How does an antibody grip a surface where charged, polar and greasy side chains lie side by side? Each polar group it covers gives up water and needs a new partner, while each hydrophobic patch needs a matching shape. This is the problem posed by a largely helical site on PTRHD1, a putative peptidyl-tRNA hydrolase from mosquitoes.

Here is the target: MAAKLYMYIIVNGEIAKTWPKGALIAQCCHAVACTFHLYGSDSEYSEYFNDLDNMHKVVLEAPDATKLLGLGEALQQGDIKHKVWIEQPENIPTCIAVKPYRKEVVQKYVKKFKLLS

Here is the starting antibody Fv: VH: DVQLQESGPSLVKPSQTLSLTCSVTGDSITDYQWSWIRKFPGNRLEYMGYVNYDGSTYYNPSLKSRISITRDTSKNQYYLDLNSVTTEDTATYYCANMAQGYWGQGTLVTVSA VL: DIVLTQSPATLSVTPGNSVSLSCRASQSVSFYLHWYQQKSHESPRLLIKATIVRESGIPSRFSGSGSGTDFTLSINSVETEDFGMYFCQQTQQLPYTFGGGTKLEIK

Folding the sequences together gives this model.
Amino acid sequence: MAAKLYMYIIVNGEIAKTWPKGALIAQCCHAVACTFHLYGSDSEYSEYFNDLDNMHKVVLEAPDATKLLGLGEALQQGDIKHKVWIEQPENIPTCIAVKPYRKEVVQKYVKKFKLLS
Amino acid sequence: DVQLQESGPSLVKPSQTLSLTCSVTGDSITDYQWSWIRKFPGNRLEYMGYVNYDGSTYYNPSLKSRISITRDTSKNQYYLDLNSVTTEDTATYYCANMAQGYWGQGTLVTVSA
Amino acid sequence: DIVLTQSPATLSVTPGNSVSLSCRASQSVSFYLHWYQQKSHESPRLLIKATIVRESGIPSRFSGSGSGTDFTLSINSVETEDFGMYFCQQTQQLPYTFGGGTKLEIK
């Protein structure tokens, strides 16, 4: 299959149901910007940005904050670079953005989560 | 069900290399991260290092010059080598996939003359 | 290295009472803080991962809270099988580190 790079974004499903669309989008933007700030010197980012018109993302949904945080820890232990965005002052985990990787690297961690619809 | 089992000698002489094997069943060592941890007498736990899904490694700087972690994907095993041991390396050694909560039973290795 | 300081070192409790165990980090570990139970001659048993996530099979009397540098494991109505050592662990940055432990013992 194609060796294309993808950014996975996983959203807290409870906030996806209850927050305004603009607020939800801002959370994802925070996490994506932060992953670039933290890991932007990694070779996958250089490759990902070689084609600025095709920066692929997959947006998935975790049922709640507990499942989202569980995913965050699994990614951390697997050395899968990412950012869990925790909205302050409420201390609510809202989303995870994963650094660009080949799909098969990340897919095993996120296979149980569905696309955000 | 994932199981991890440590094996190797229980007694090693000072200045020798401590070598342990972790045998993994129920999951592939080409997925996730696979670690070695040790527990000293007195209940202090130390993270030693890992081999990652892609074969890359991390070693705790406190052990960096003495530690090597390798794997054999055909046997689904990964290994710990700790060179130039002293009595202070006496500990219970665990292999683990910590993210999934899987730990071996642990193996006590005593370093003495 | 991130230092995790657990307090108290020993906690004596009568079964049925509730307790809280403290873990403090020398710098922020975000939510990457985990709690293990270890009884004599056993491997560590993961209780709580990612600050609040109870592992499968762990009784609901165990709960975790906190963030950043200040974390708590709470045990509601301690039972006799709960006595043993409790360790916190951070995975925010390498090397991962463990706290020195809290011994939970019968009063």

Numbering runs sequentially along each chain, without an antibody numbering scheme. All structures here are computed, and every effect on binding comes from a prediction model's assessment of the interface, with nothing measured. Each step is compared with the parent, the best design so far.

Tell me if mutating light-chain tyrosine 32 to histidine, in CDR-L1, compromises binding. It doesn't; predicted binding becomes far stronger, and this is our new parent. The tyrosine rests against the target's Glu73 and Gln76 and hydrogen-bonds to its His82. Histidine keeps the Gln76 contact but hydrogen-bonds to Glu73, while the backbone of heavy-chain Ala99 gains a bond to target Gln77. A compact donor plausibly suits that carboxylate better than a bulky phenol does.

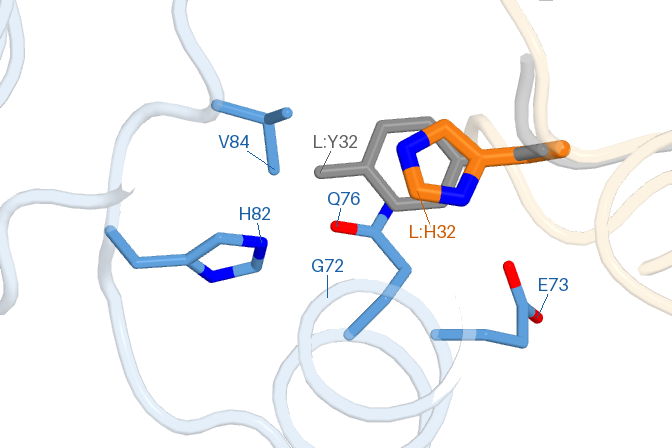
Light-chain tyrosine 32 (gray) to histidine (orange), with target residues including Glu73, Gln76 and His82 in blue. Dashes in these pictures mark polar contacts in a single prediction; some don't hold up in repeat predictions, and the text doesn't count them.

Does heavy-chain glutamine 33 to leucine, in CDR-H1, together with light-chain histidine 32 to arginine, weaken or strengthen binding? Neither; the prediction is about steady, and the parent stays. Leucine trades glutamine's contacts with target Gln77 for packing against Gly78 and Asp79, and heavy-chain Tyr50 and Asn52 gain hydrogen bonds to that aspartate. Arginine forms a salt bridge with target Glu73 and bonds to His82 and the Gly72 backbone. Either mutation could be masking the other's effect.

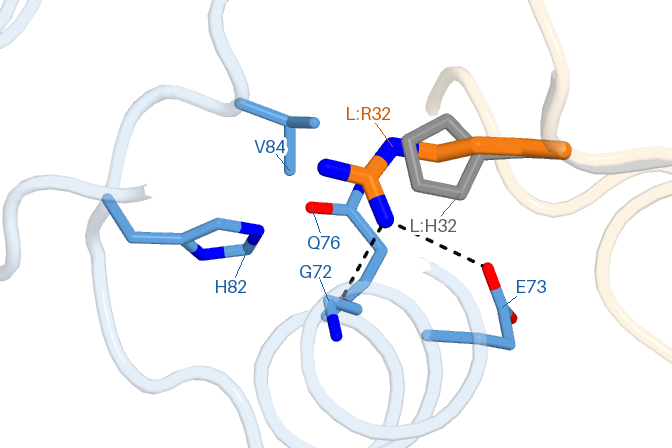
Light-chain histidine 32 to arginine, with target Gly72, Glu73, Gln76 and His82.

May I ask, then, whether light-chain histidine 32 to arginine alone reduces the hold on the target? Yes, the predicted hold is reduced, so histidine stays. Arginine again replaces histidine's bond to target Glu73 with a salt bridge and reaches Gly72 and His82. Those contacts don't explain the loss, though dehydrating and immobilizing a long, charged side chain may cost more than they repay.

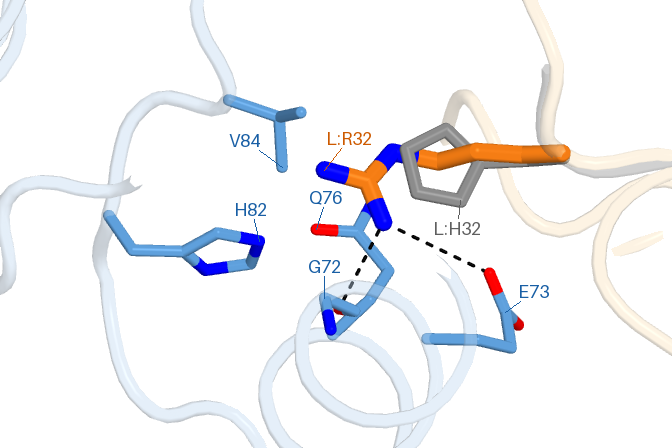
Light-chain histidine 32 to arginine, beside target Glu73, Gln76 and His82.

Now tell me if heavy-chain glutamine 33 to leucine alone compromises binding. No, modelled binding is about the same, and we keep the parent. The hydrogen bond to the target's Gln77 backbone gives way to contact with Gly78. Elsewhere, heavy-chain Tyr50 gains a bond to target Asp79, while heavy-chain Tyr53 leaves target Ile80. Gains and losses appear to cancel.

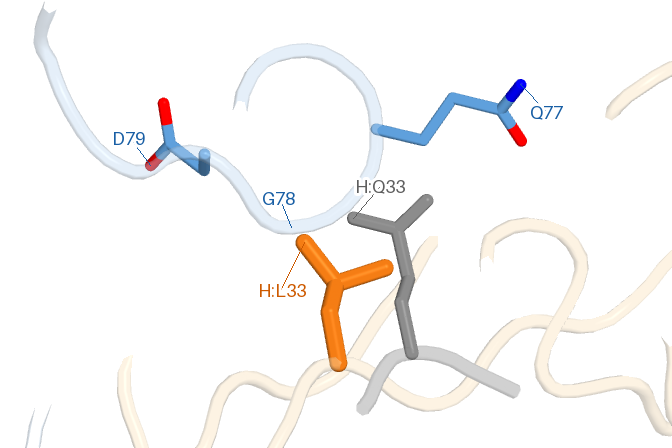
Heavy-chain glutamine 33 to leucine, with target Gln77, Gly78 and Asp79.

Does light-chain histidine 34 to glutamine, in CDR-L1, weaken or strengthen binding? It strengthens predicted binding, and we carry it forward. Both residues touch target Glu73 and hydrogen-bond to it, so the contacts leave the gain unexplained. Perhaps the flexible amide meets the carboxylate at a better angle than the ring can.

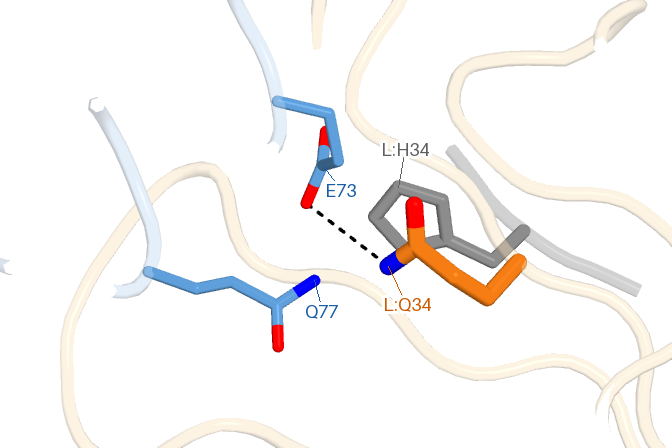
Light-chain histidine 34 to glutamine, with target Glu73 and Gln77.

Would you expect heavy-chain alanine 99 to histidine, in CDR-H3, plus light-chain histidine 32 to lysine, to reduce the hold? The computed hold is greatly reduced, and both are dropped. Heavy-chain His99 still touches target Gln77 but loses alanine's backbone bond to it. Lysine makes a salt bridge with target Glu73 and a hydrogen bond to Gln76, yet CDR-H1 loses packing against target Lys108 and its bond to the Gln77 backbone. We cannot assign the loss to either mutation alone.

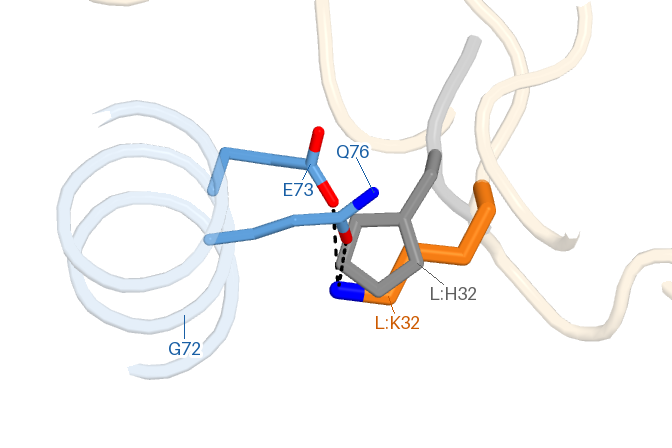
Light-chain histidine 32 to lysine, with target Gly72, Glu73 and Gln76.

Tell me if heavy-chain alanine 99 to aspartate compromises binding. Yes, predicted binding suffers, and the parent stands. Aspartate retains alanine's packing and backbone bond with target Gln77 and also touches Ala74. Its charge finds no partner, however, so the likely cost is removing a carboxylate from water.

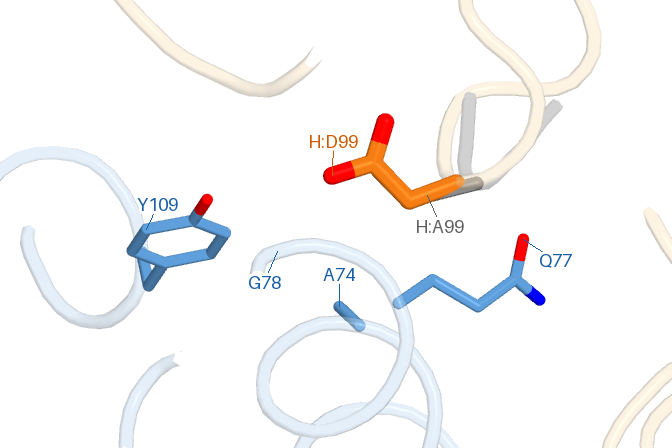
Heavy-chain alanine 99 to aspartate, with target Ala74, Gln77 and Gly78.

Is binding weakened or strengthened by heavy-chain tyrosine 32 to leucine, in CDR-H1, with light-chain isoleucine 52 to leucine, in CDR-L2? It is weakened in the model, and neither is kept. The tyrosine spans target Lys108 and Tyr109, whereas its replacement reaches only Tyr109. The isoleucine sits against target Leu69, whereas its replacement merely grazes Leu69 and Thr66. Packing thins at both positions, and either could be responsible.

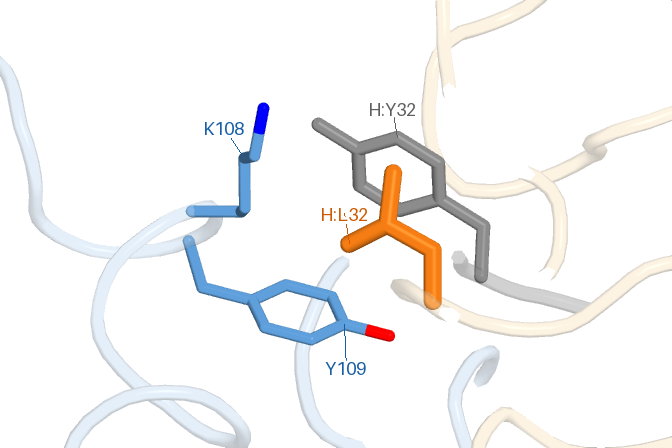
Heavy-chain tyrosine 32 to leucine, with target Lys108 and Tyr109.

May I ask whether light-chain glutamine 92 to glutamate, in CDR-L3, loosens the hold? No, the predicted hold is essentially unaffected, and the parent stays. Both residues bond to target Gln76 through their own backbone, which probably explains why the added charge matters little.

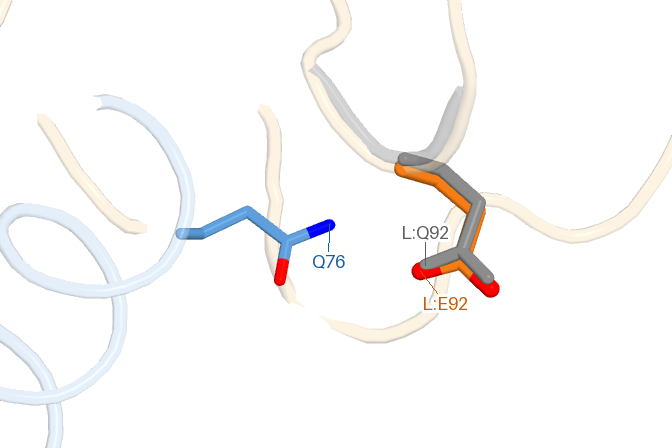
Light-chain glutamine 92 to glutamate, with target Gln76.

Tell me if light-chain threonine 91 to lysine, also in CDR-L3, compromises binding. Yes, predicted binding is severely compromised, and threonine stays. Threonine hydrogen-bonds to target Glu73, lies against Gln77 and bonds through its backbone to Gln76. With lysine, the model cannot place the antibody reliably, so we have no new contacts to interpret. The long side chain may simply not fit.

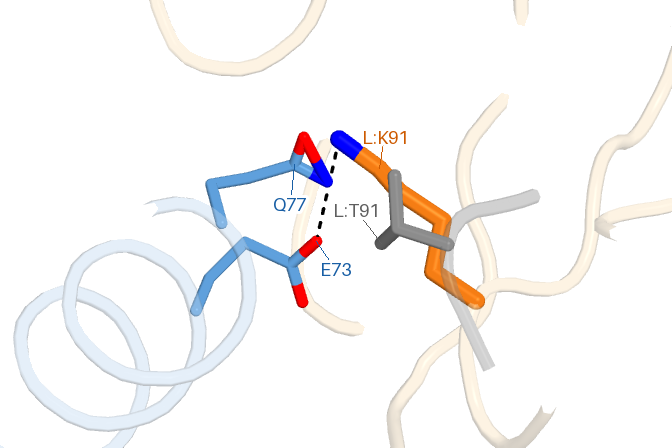
Light-chain threonine 91 to lysine, with target Glu73 and Gln77.

Does heavy-chain glutamine 33 to leucine, paired with heavy-chain alanine 99 to glycine, weaken or strengthen binding? It strengthens computed binding, and both mutations enter the parent. Leucine leaves target Gln77 for Gly78 and Asp79, while glycine gives up packing against Gln77 but keeps the backbone bond. Removing the methyl group may let the loops settle differently. Still, leucine alone is neutral on an earlier parent and glycine is not tested alone, so the credit belongs to the pair.

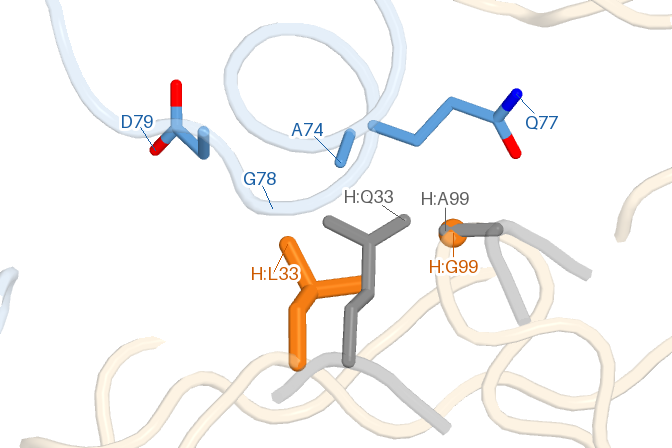
Heavy-chain glutamine 33 to leucine and alanine 99 to glycine, with target Ala74, Gln77, Gly78 and Asp79.

Would light-chain phenylalanine 31 to valine, in CDR-L1, with light-chain threonine 91 to tyrosine, reduce the hold? Yes, the predicted hold falls sharply, and both are discarded. In the parent, phenylalanine covers the target's hydrophobic Leu69, Val84 and Ile86, and threonine bonds to its Glu73. The mutant yields no trustworthy arrangement of the complex. Valine may be too short, tyrosine too bulky, or both.

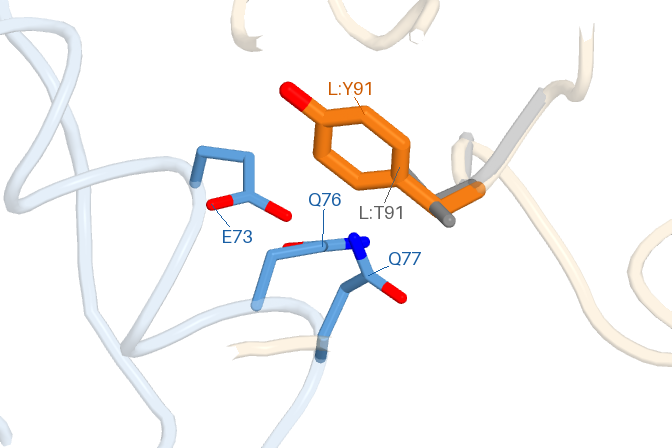
Light-chain threonine 91 to tyrosine, with target Glu73, Gln76 and Gln77.

Tell me if returning light-chain glutamine 34 to histidine compromises binding. Yes, modelled binding is weaker, so glutamine remains. The contacts with target Glu73 persist, although light-chain Val53 loses touch with target Leu69. Whatever its cause, the preference for glutamine now appears in two backgrounds.

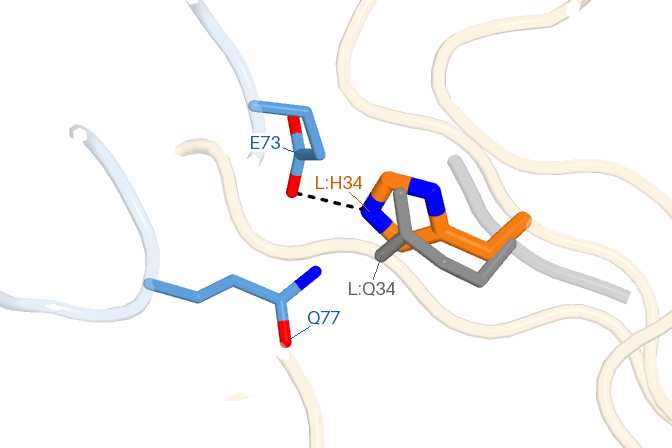
Light-chain glutamine 34 to histidine, with target Glu73 and Gln77.

Does heavy-chain tyrosine 53 to aspartate, in CDR-H2, weaken or strengthen binding? It weakens predicted binding, and we keep tyrosine. Packing against target Val105 is exchanged for a salt bridge with Lys108. Meanwhile, heavy-chain Asp31 loses its packing against that lysine, and heavy-chain Asn52 its bond to target Asp79. The new charge pair apparently cannot repay those losses.

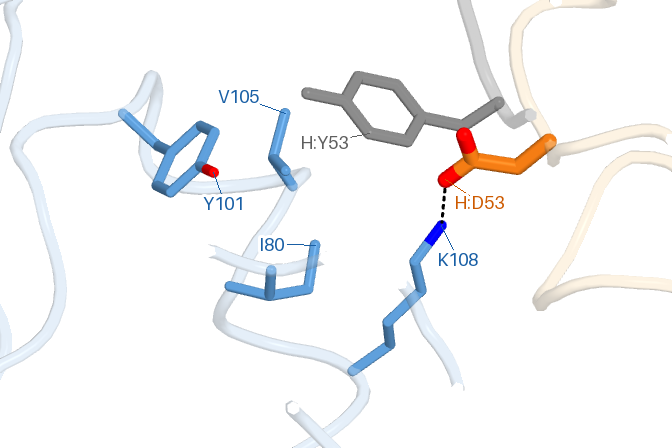
Heavy-chain tyrosine 53 to aspartate, with target Ile80, Tyr101, Val105 and Lys108.

May I ask whether heavy-chain glycine 99 to serine reduces the hold? No, the computed hold is much the same, and the parent stays. Serine keeps the backbone bond to target Gln77 and adds packing against Ala74 and Gln77. Aspartate makes those same contacts on an earlier parent, which suggests that its charge or extra bulk is the difficulty.

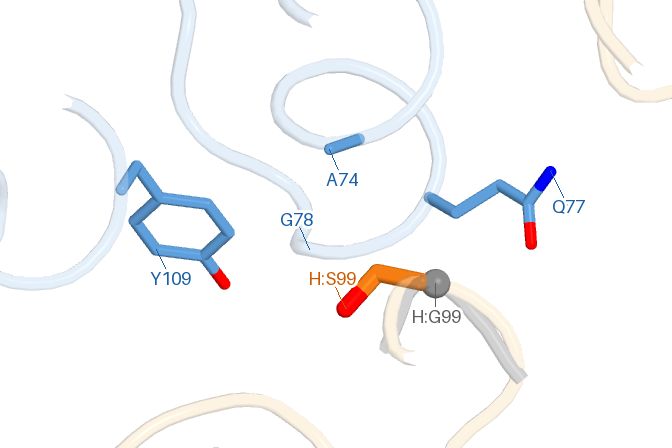
Heavy-chain glycine 99 to serine, with target Ala74, Gln77 and Gly78.

Tell me if light-chain threonine 91 to leucine compromises binding. Yes, predicted binding is far weaker, and the mutation is dropped. Leucine preserves the backbone bond to target Gln76 and the contact with Gln77, but presses against Glu73 without hydrogen-bonding to it. Covering a carboxylate with hydrocarbon while removing its partner is probably expensive.

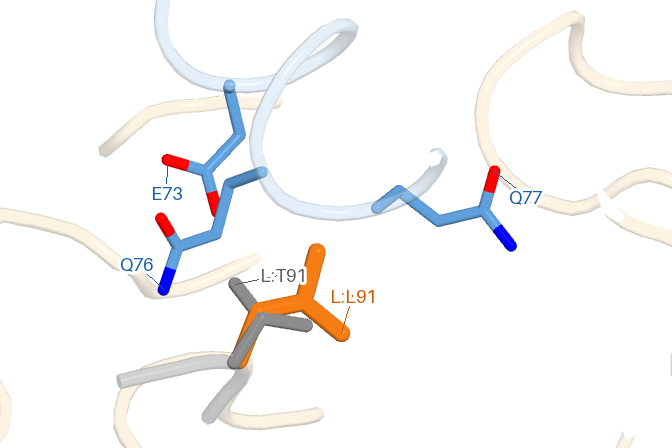
Light-chain threonine 91 to leucine, with target Glu73, Gln76 and Gln77.

The best design overall therefore carries light-chain His32 and Gln34 with heavy-chain Leu33 and Gly99. It is predicted to bind far better than the starting antibody, and its interface is modelled with confidence.

Here is its sequence: VH: DVQLQESGPSLVKPSQTLSLTCSVTGDSITDYLWSWIRKFPGNRLEYMGYVNYDGSTYYNPSLKSRISITRDTSKNQYYLDLNSVTTEDTATYYCANMGQGYWGQGTLVTVSA VL: DIVLTQSPATLSVTPGNSVSLSCRASQSVSFHLQWYQQKSHESPRLLIKATIVRESGIPSRFSGSGSGTDFTLSINSVETEDFGMYFCQQTQQLPYTFGGGTKLEIK

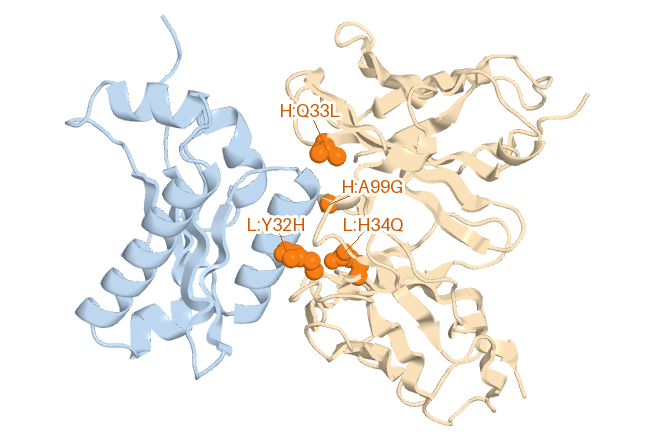
The final complex, with the target pale blue, the antibody pale orange and the side chains that differ from the start as orange spheres.

So what does this target want? Above all, the predictions favor compact, neutral hydrogen-bond donors around its Glu73, supplied by light-chain His32, Gln34 and Thr91. Target Gln76 and Gln77 take backbone bonds, with light-chain position 92 tolerating a negative charge and heavy-chain position 99 preferring something small and uncharged. Glycine or serine works there alongside heavy-chain Leu33, which lies against target Gly78 and Asp79.

Around this polar center, the predictions favor keeping aromatic and hydrophobic packing: heavy-chain Tyr53 on target Val105 and, on the weaker evidence of paired mutations, heavy-chain Tyr32 on target Lys108 and Tyr109, and light-chain Phe31 and Ile52 on target Leu69. They argue against long cations beside Glu73, larger replacements for light-chain Thr91, aspartate at heavy-chain position 99, and giving up aromatic packing for a salt bridge.